Biochemist: The target is a bacterial nucleotidyltransferase: MTVSIDKARSFLKQKQQARQEQLSLLHARAVADASAIVRMIVQRYNPIRIYQWGSLLRPELFREYSDIDLAVEGVREPERFFRMFGDAERMTDFPLDLLDIEKIAPEFAEIIKMKSIVVYERENQPAHR

The starting minibinder is: DEEEELREVIRAAIRYLREIVEEYLRNPGEAALRRLRRQVRAAVRYVLNYYRLFLRRRRRRRR

Predicted complex (target, then binder):
């Protein structure tokens, strides 16, 4: 009895550790994708700010079906935004949720900002012109 | 000019939707279909988000 319980306990612990490592690697891959997307957006679209939110910020909650959640400020033209989304979509196999923070209700935008980190902010220009 | 901006958003969305459907038809497949569904969802969400903002602005300025 004791030997059987010990074997079962060890097997379940091993499976749990393997699952946790799998999820950790999955989250790391999503972080890498999000980072690459942010760099591309900065280089090609010159945004004012990029916010990251959602399950990507919570590694223990991140799963295979989790989104990469980003919001962009400063890409005002709809055609540029759609092009930016298309470019970003090609850079990841994770579901991408890319929002135009300037084209949603202000109350919703404030909620996103409270739940997010700023992963890019444009440098200020020199003080005078 | 909010009405003109709404028309611009709608035209841009329609052009984008046409482009992604045409891209799909050139190289169809299961992975391509999943991508198309995500792209359509994103475009629809963008338009609906803007439309709700547009309605909010109209109510503040009277009908």
């Amino acid at each position: 009895m004791t030997v059987s319980i010990d074997k079962a306990r060890s097997f379940l612990k091993q499976k749990q550790q393997a699952r946790q490592e799998q999820l950790s690697l999955l989250h790391a891959r999503a972080v890498a994708d999000a980072s690459a997307i942010v760099r591309m957006i900065v280089q090609r679209y010159n945004p004012i700010r990029i916010y990251q939110w959602g399950s990507l910020l919570r590694p223990e909650l991140f799963r295979e079906y989790s989104d990469i959640d980003l919001a962009v400020e400063g890409v005002r033209e709809p055609e540029r935004f759609f092009r930016m989304f298309g470019d970003a979509e090609r850079m990841t196999d994770f579901p991408l949720d890319l929002l135009d923070i300037e084209k949603i209700a202000p109350e919703f935008a404030e909620i996103i900002k409270m739940k997010s980190i700023v992963v890019y902010e444009r440098e200020n220009q020199p003080a005078h012109r | 000019d909010e009405e003109e901006e709404l028309r611009e958003v709608i035209r841009a969305a329609i052009r984008y939707l046409r482009e992604i459907v045409e891209e799909y038809l050139r190289n169809p497949g299961e992975a391509a279909l999943r991508r198309l569904r995500r792209q359509v969802r994103a475009a629809v969400r963008y338009v609906l988000n803007y439309y709700r903002l547009f309605l909010r602005r109209r109510r503040r300025r009277r009908r």

Structural biologist: Nothing here is measured in a lab: the structures are predicted, and each effect is called from the model's assessment of the interface.

Biochemist: Does Arg35Asn/Gln39Val strengthen the binder's hold on the target?

Structural biologist: No, predicted binding stays roughly where it was. On the binder's second helix, Val39 rests against target Phe85 as glutamine did, and Asn35, like the arginine, only grazes target Glu89 and Arg90. The starting design remains the baseline.

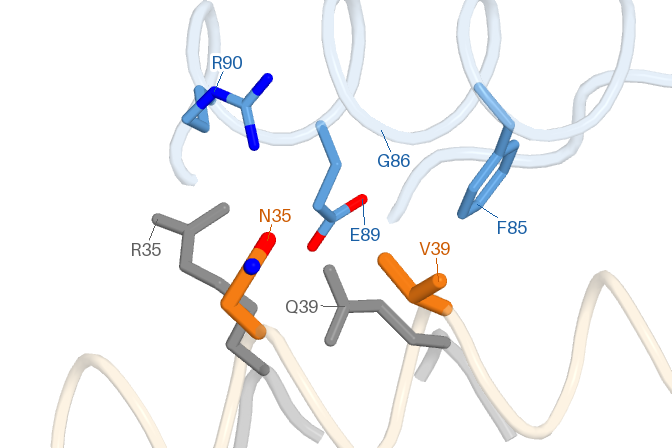
Gln39Val and Arg35Asn beside target Phe85, Glu89 and Arg90, with old side chains gray, new ones orange and target residues blue. Dashes in these pictures mark polar contacts in a single prediction; some don't hold up in repeat predictions, and the text doesn't count them.

Biochemist: Which way does Arg15Lys/Arg38Tyr/Leu53Glu shift affinity?

Structural biologist: Downward; predicted affinity drops. Lys15, on the first helix, keeps the salt bridge to target Glu79, but Tyr38 trades the one to target Glu89 for contact with Pro95. Glu53 hydrogen-bonds to the backbone of target Ala105 while giving up leucine's contact with Lys103. Either loss could matter.

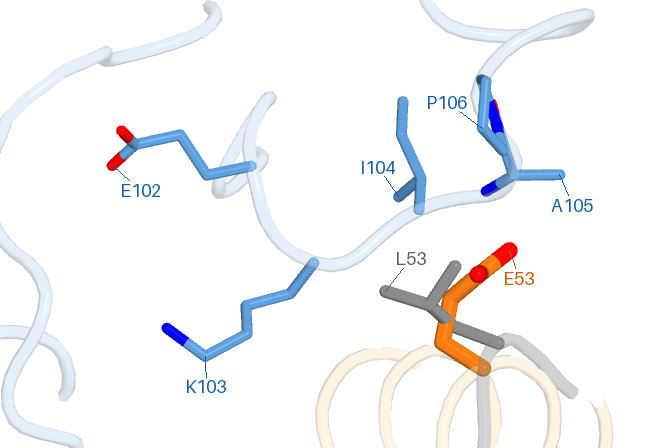
Leu53Glu beside target Lys103, Ile104 and Ala105.

Biochemist: Does Tyr16Met/Gln39Phe improve binding, or is it a liability?

Structural biologist: Neither; it's predicted to be neutral. Met16 keeps tyrosine's contact with target Phe82 and adds Arg83, while Phe39 switches from target Phe85 to Phe82. The packing seems rearranged with little net gain.

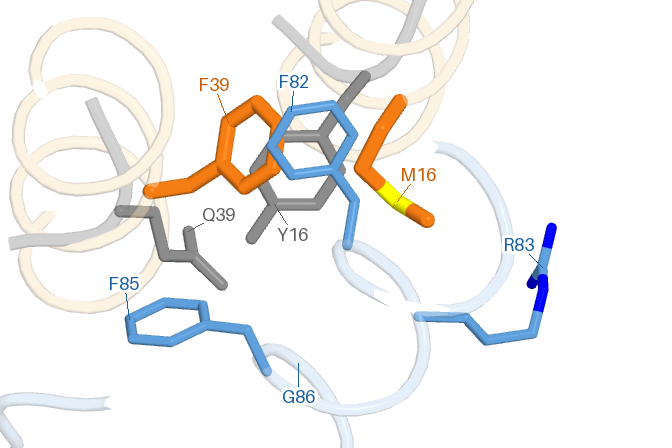
Tyr16Met and Gln39Phe beside target Phe82, Arg83 and Phe85.

Biochemist: How would you characterise Tyr16His/Arg38Ser/Tyr46Asp?

Structural biologist: Severely impaired binding is predicted, with no reliable placement of the binder. In the baseline, binder Tyr46 lies against target Pro78, Phe81, Phe82 and Lys103 and hydrogen-bonds to Asp100. Aspartate would bring a negative charge to that greasy patch and its acidic neighbour, though the other changes may contribute.

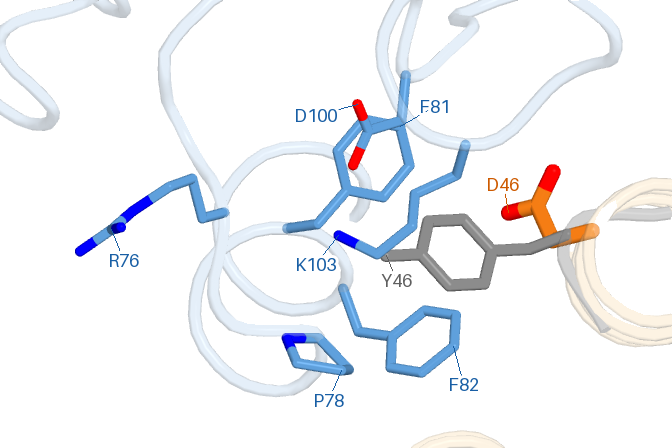
Tyr46Asp laid onto the baseline pose, beside target Phe81, Phe82 and Asp100.

Biochemist: Does Ala42Ser/Tyr46Leu/Leu53Thr strengthen the hold?

Structural biologist: No, modelled binding gets weaker, and the binder shifts. Ser42 and Thr53 gain hydrogen bonds to the target backbone at Leu96 and Lys103. Leu46 still meets the target's phenylalanines but cannot hydrogen-bond to Asp100, and Thr53 loses target Ile104. The new bonds apparently don't compensate.

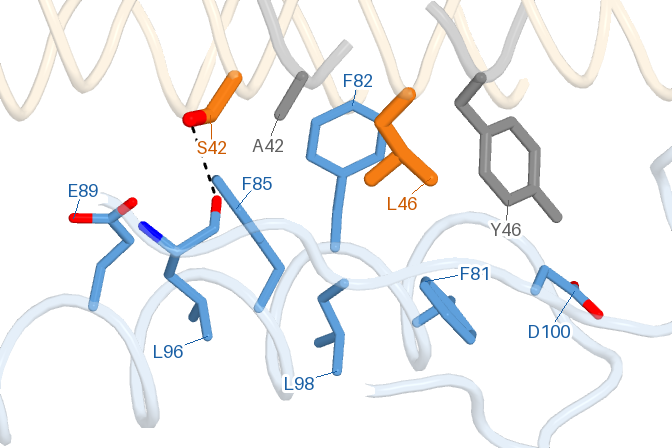
Tyr46Leu and Ala42Ser beside target Phe81, Phe85, Leu96 and Asp100.

Biochemist: Where does Val9Leu/Ala42Asn move affinity?

Structural biologist: In neither direction; predicted affinity is about unchanged. Valine only brushed target Pro78, whereas the longer Leu9 sits against it and Phe82, but binder Ala12 loses its own Pro78 contact. Asn42 meets target Phe85 as alanine did.

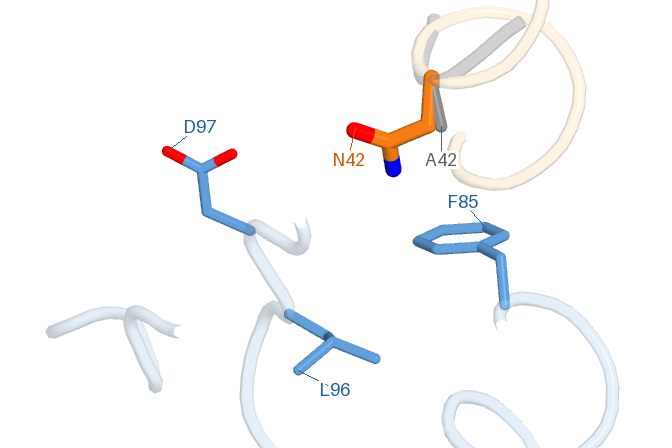
Ala42Asn beside target Phe85, Leu96 and Asp97.

Biochemist: Is Arg38Gly/Tyr46Arg/Leu53Ile an improvement or a liability?

Structural biologist: It's a large predicted liability. Arg46 keeps target Phe81 and Phe82 and forms a salt bridge with Asp100, but loses Pro78 and Lys103. Gly38 gives up target Glu89 and may destabilise the helix. Ile53 keeps leucine's partners, although binder Asn49 parts from target Ile104.

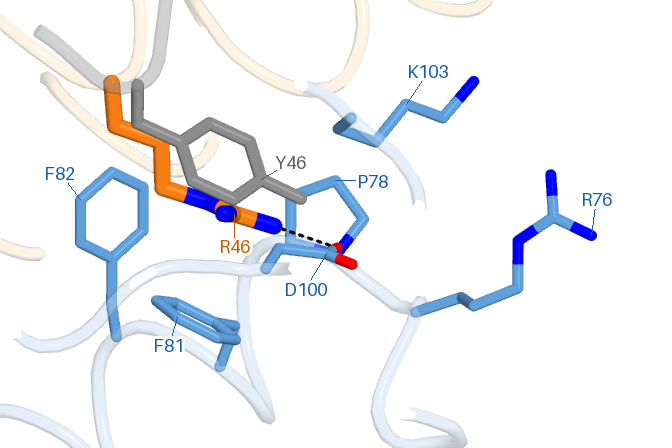
Tyr46Arg beside target Phe81, Phe82 and Asp100.

Biochemist: What is the outcome of Glu5Ile/Ala12His/Arg56Glu?

Structural biologist: Impaired binding, in the model. His12 adds target Phe82 to alanine's contacts, and Ile5 finds no lasting partner. Arg56 lay against target Pro106 and paired with Glu107; Glu56 does neither, so the charge reversal is a plausible cause.

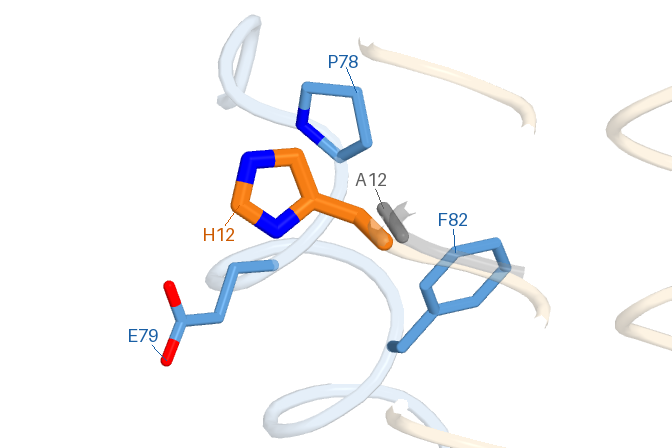
Ala12His beside target Pro78, Glu79 and Phe82.

Biochemist: Does Glu5Met/Ala13Val/Tyr46Phe tighten the binder's grip?

Structural biologist: No, predicted binding gets much weaker, and the pose is too uncertain to read. Phe46 lacks the hydroxyl that bonds to target Asp100, and valine may crowd target Phe82 where Ala13 fitted. Their effects can't be separated here.

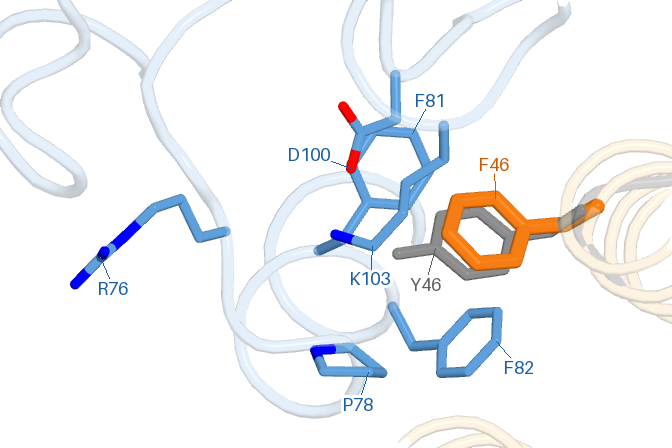
Tyr46Phe laid onto the baseline pose, beside target Phe81, Phe82 and Asp100.

Biochemist: In which direction does Arg35Met/Arg38Ser/Tyr50Met shift affinity?

Structural biologist: Steeply downward, by prediction, with no dependable complex to inspect. The variant removes positive charges near target Glu89 and the ring that lay against target Lys103. Either loss might hurt.

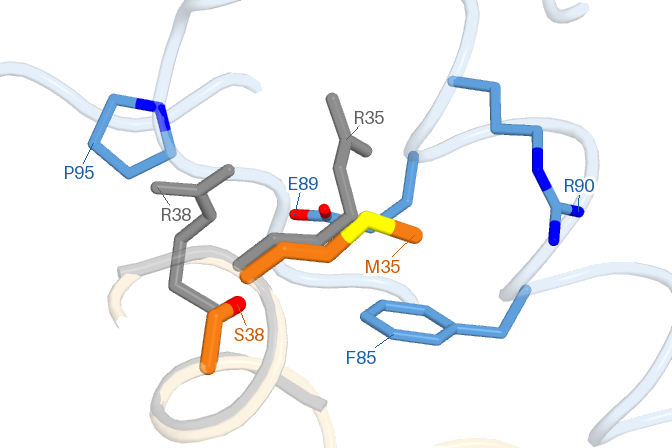
Arg35Met and Arg38Ser laid onto the baseline pose, beside target Glu89, Arg90 and Pro95.

Biochemist: Does Ala42Asp/Leu53Ile help binding, or is it a liability?

Structural biologist: It's a predicted liability. Asp42 still touches target Phe85 but sits close to Glu89, which probably repels it. Ile53 keeps target Ile104 and exchanges Lys103 for Ala105. Binder Tyr46, though unchanged, also loses its hydrogen bond to target Asp100.

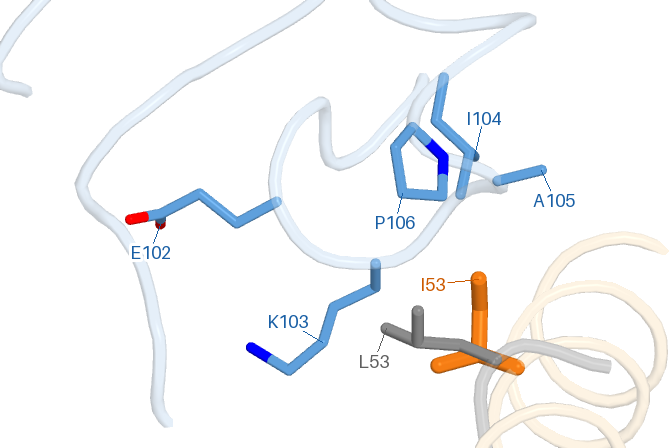
Leu53Ile beside target Lys103, Ile104 and Ala105.

Biochemist: How does binding fare with Glu5Asp/Tyr46Phe/Leu53Trp?

Structural biologist: Computed binding is impaired. Asp5 picks up target Pro78, and Trp53 retains target Lys103 and Ile104. Phe46 sits among target Phe81, Phe82 and Phe85 with no bond to Asp100. That suggests tyrosine's hydroxyl matters, though no variant isolates it.

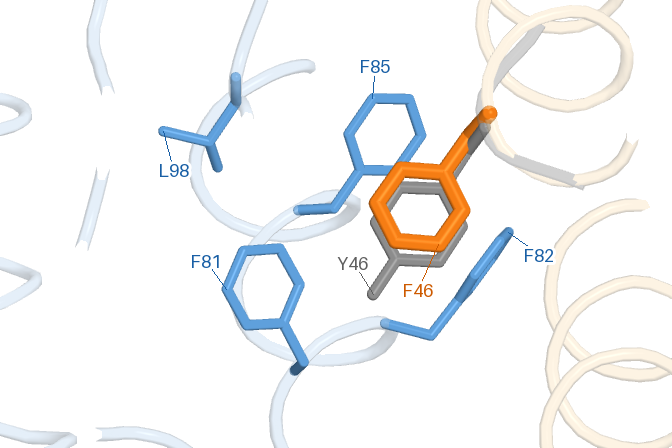
Tyr46Phe beside target Phe81, Phe82 and Phe85, with the old binder laid onto the new pose.

Biochemist: Does Glu2Asp/Ile14Val/Tyr16Phe strengthen the hold?

Structural biologist: Yes, it strengthens predicted binding, and this variant becomes the baseline. Phe16 keeps target Phe82 and adds Phe85, so a purely hydrophobic ring may suit this spot. Binder positions 2 and 14 make no stable target contact before or after, although indirect effects remain possible.

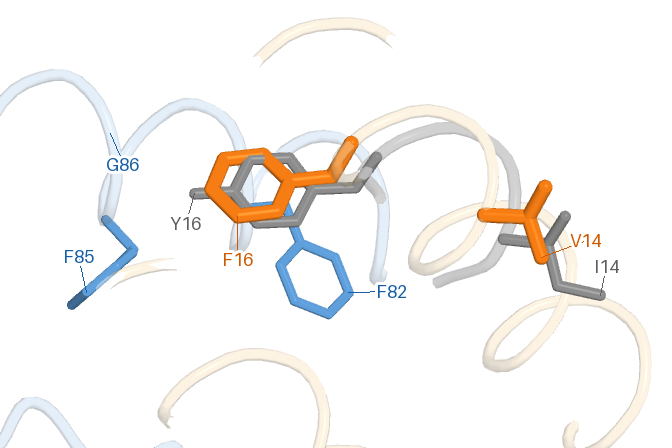
Tyr16Phe and Ile14Val, with target Phe82, Phe85 and Gly86.

Biochemist: Which way does Phe16Asp/Asn49Phe move affinity?

Structural biologist: Downward; predicted affinity drops sharply, and no trustworthy pose emerges. Asp16 replaces the ring against target Phe82 and Phe85 with a charge that is probably costly to bury. Phe49 also adds bulk where asparagine met target Ile104.

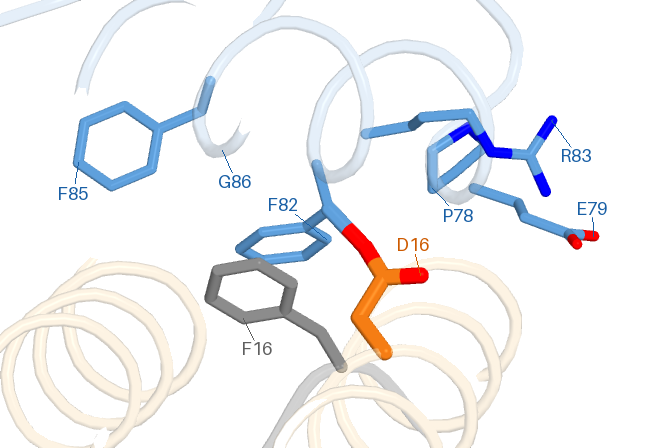
Phe16Asp beside target Phe82, Arg83 and Phe85.

Biochemist: Is Glu5Trp/Arg35Trp/Tyr46Trp an improvement or a liability?

Structural biologist: It's a severe liability in the model, which cannot place the binder reliably. In this baseline, Glu5 pairs with target Lys103, and Arg35 with target Glu89 and Asp93. Tryptophan can't form those salt bridges, and at position 46 it may not fit as tyrosine does.

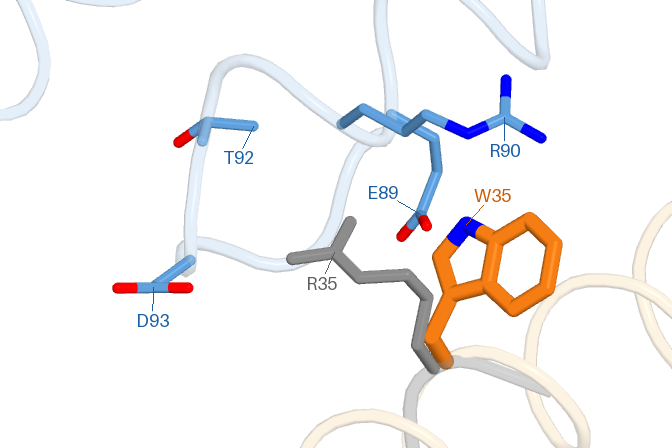
Arg35Trp laid onto the baseline pose, beside target Glu89, Thr92 and Asp93.

Biochemist: How would you characterise Gln39Lys/Arg52Val?

Structural biologist: Improved binding is predicted, and both changes join the baseline. Lys39 keeps glutamine's contacts with target Phe85 and Glu89 and adds a salt bridge to the latter, while binder Arg38 loses its own. Lysine's greasy stem and charged tip plausibly suit that pair. Neither Arg52 nor Val52 consistently touches the target.

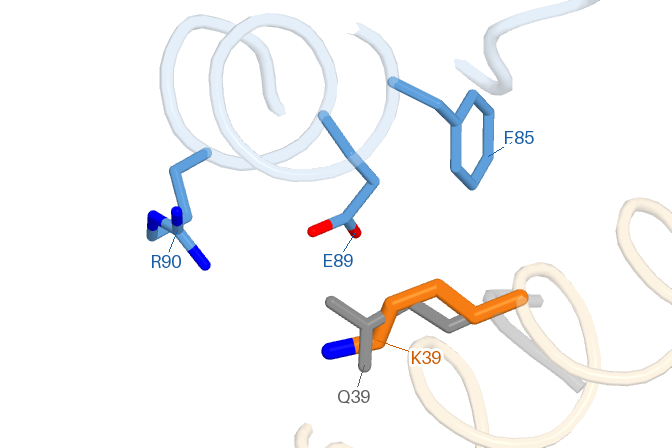
Gln39Lys beside target Phe85, Glu89 and Arg90.

Biochemist: Does Glu5Lys/Phe16Met/Ala43Gln strengthen binding?

Structural biologist: No, modelled binding gets far weaker. Met16 keeps target Phe82 but trades Phe85 for Arg83, Gln43 meets target Phe82 as alanine did, and Lys5 has no regular partner. Binder Arg35 loses its bonds to target Glu89 and Thr92, and binder Lys39 ends up near the like-charged target Arg90. Met16 appeared earlier in a neutral variant, so it may not explain this alone.

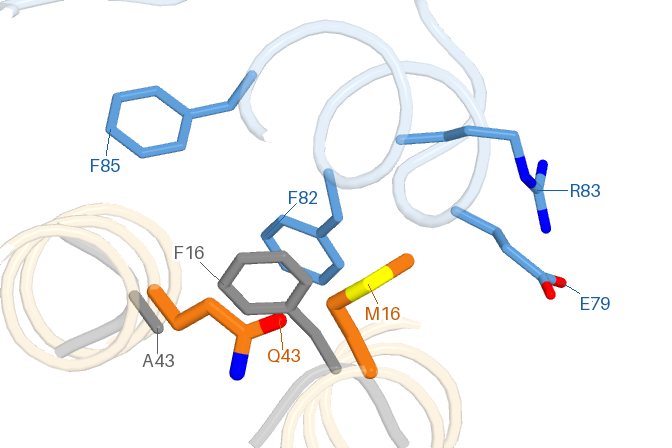
Phe16Met and Ala43Gln beside target Phe82, Arg83 and Phe85.

Biochemist: In which direction does Leu17Ile/Ala42Trp/Arg56Gln shift affinity?

Structural biologist: Upward; predicted affinity rises, and this becomes the baseline. Ala42 touched only target Phe85, whereas Trp42 spans Phe81, Phe82 and Phe85 and hydrogen-bonds to the target backbone at Leu98. That looks the likeliest contributor, though it isn't isolated. Gln56 replaces the salt bridge to target Glu107 with a hydrogen bond, and binder position 17 stays out of the interface.

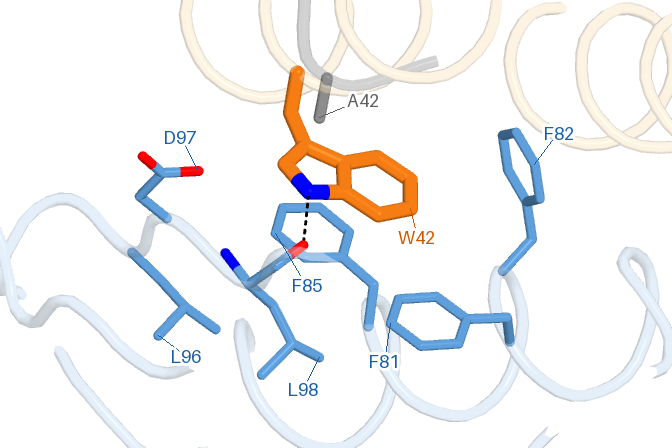
Ala42Trp beside target Phe81, Phe82, Phe85 and Leu98.

Biochemist: Which design is best overall?

Structural biologist: That one, carrying Glu2Asp/Ile14Val/Tyr16Phe, Gln39Lys/Arg52Val and Leu17Ile/Ala42Trp/Arg56Gln. It is predicted to bind far better than the start, with a confidently modelled interface. Its sequence is: DDEEELREVIRAAVRFIREIVEEYLRNPGEAALRRLRRKVRWAVRYVLNYYVLFLQRRRRRRR

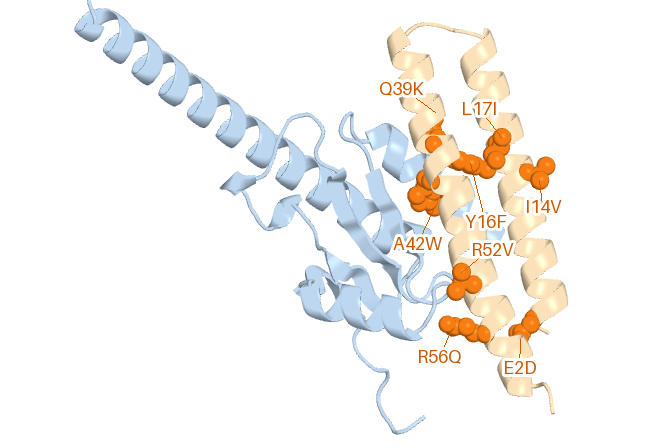
The final complex, with the target pale blue, the binder pale orange and side chains that differ from the start as orange spheres.

Biochemist: So what does this target want from a binder?

Structural biologist: The predictions favor aromatic rings over target Phe81, Phe82 and Phe85, supplied by binder Phe16, Trp42 and Tyr46. The last two also hydrogen-bond to the target, at the Leu98 backbone and Asp100 respectively. Small alanines at binder positions 12 and 13 sit alongside.

Around that core, they favor complementary charges: binder Arg35 and Lys39 toward the target's acidic Glu89 and Asp93 patch, Arg15 toward target Glu79, and Glu5 toward target Lys103. Binder Asn49, Tyr50 and Leu53 cover the target loop at Lys103 and Ile104, with a hydrogen-bond donor at position 56 for target Glu107.

They disfavor acidic side chains at binder positions 16, 42, 46, 53 and 56, and every variant replacing Arg38, Tyr46 or Leu53 fares worse. Because the changes always come in combination, each single-position preference remains an inference.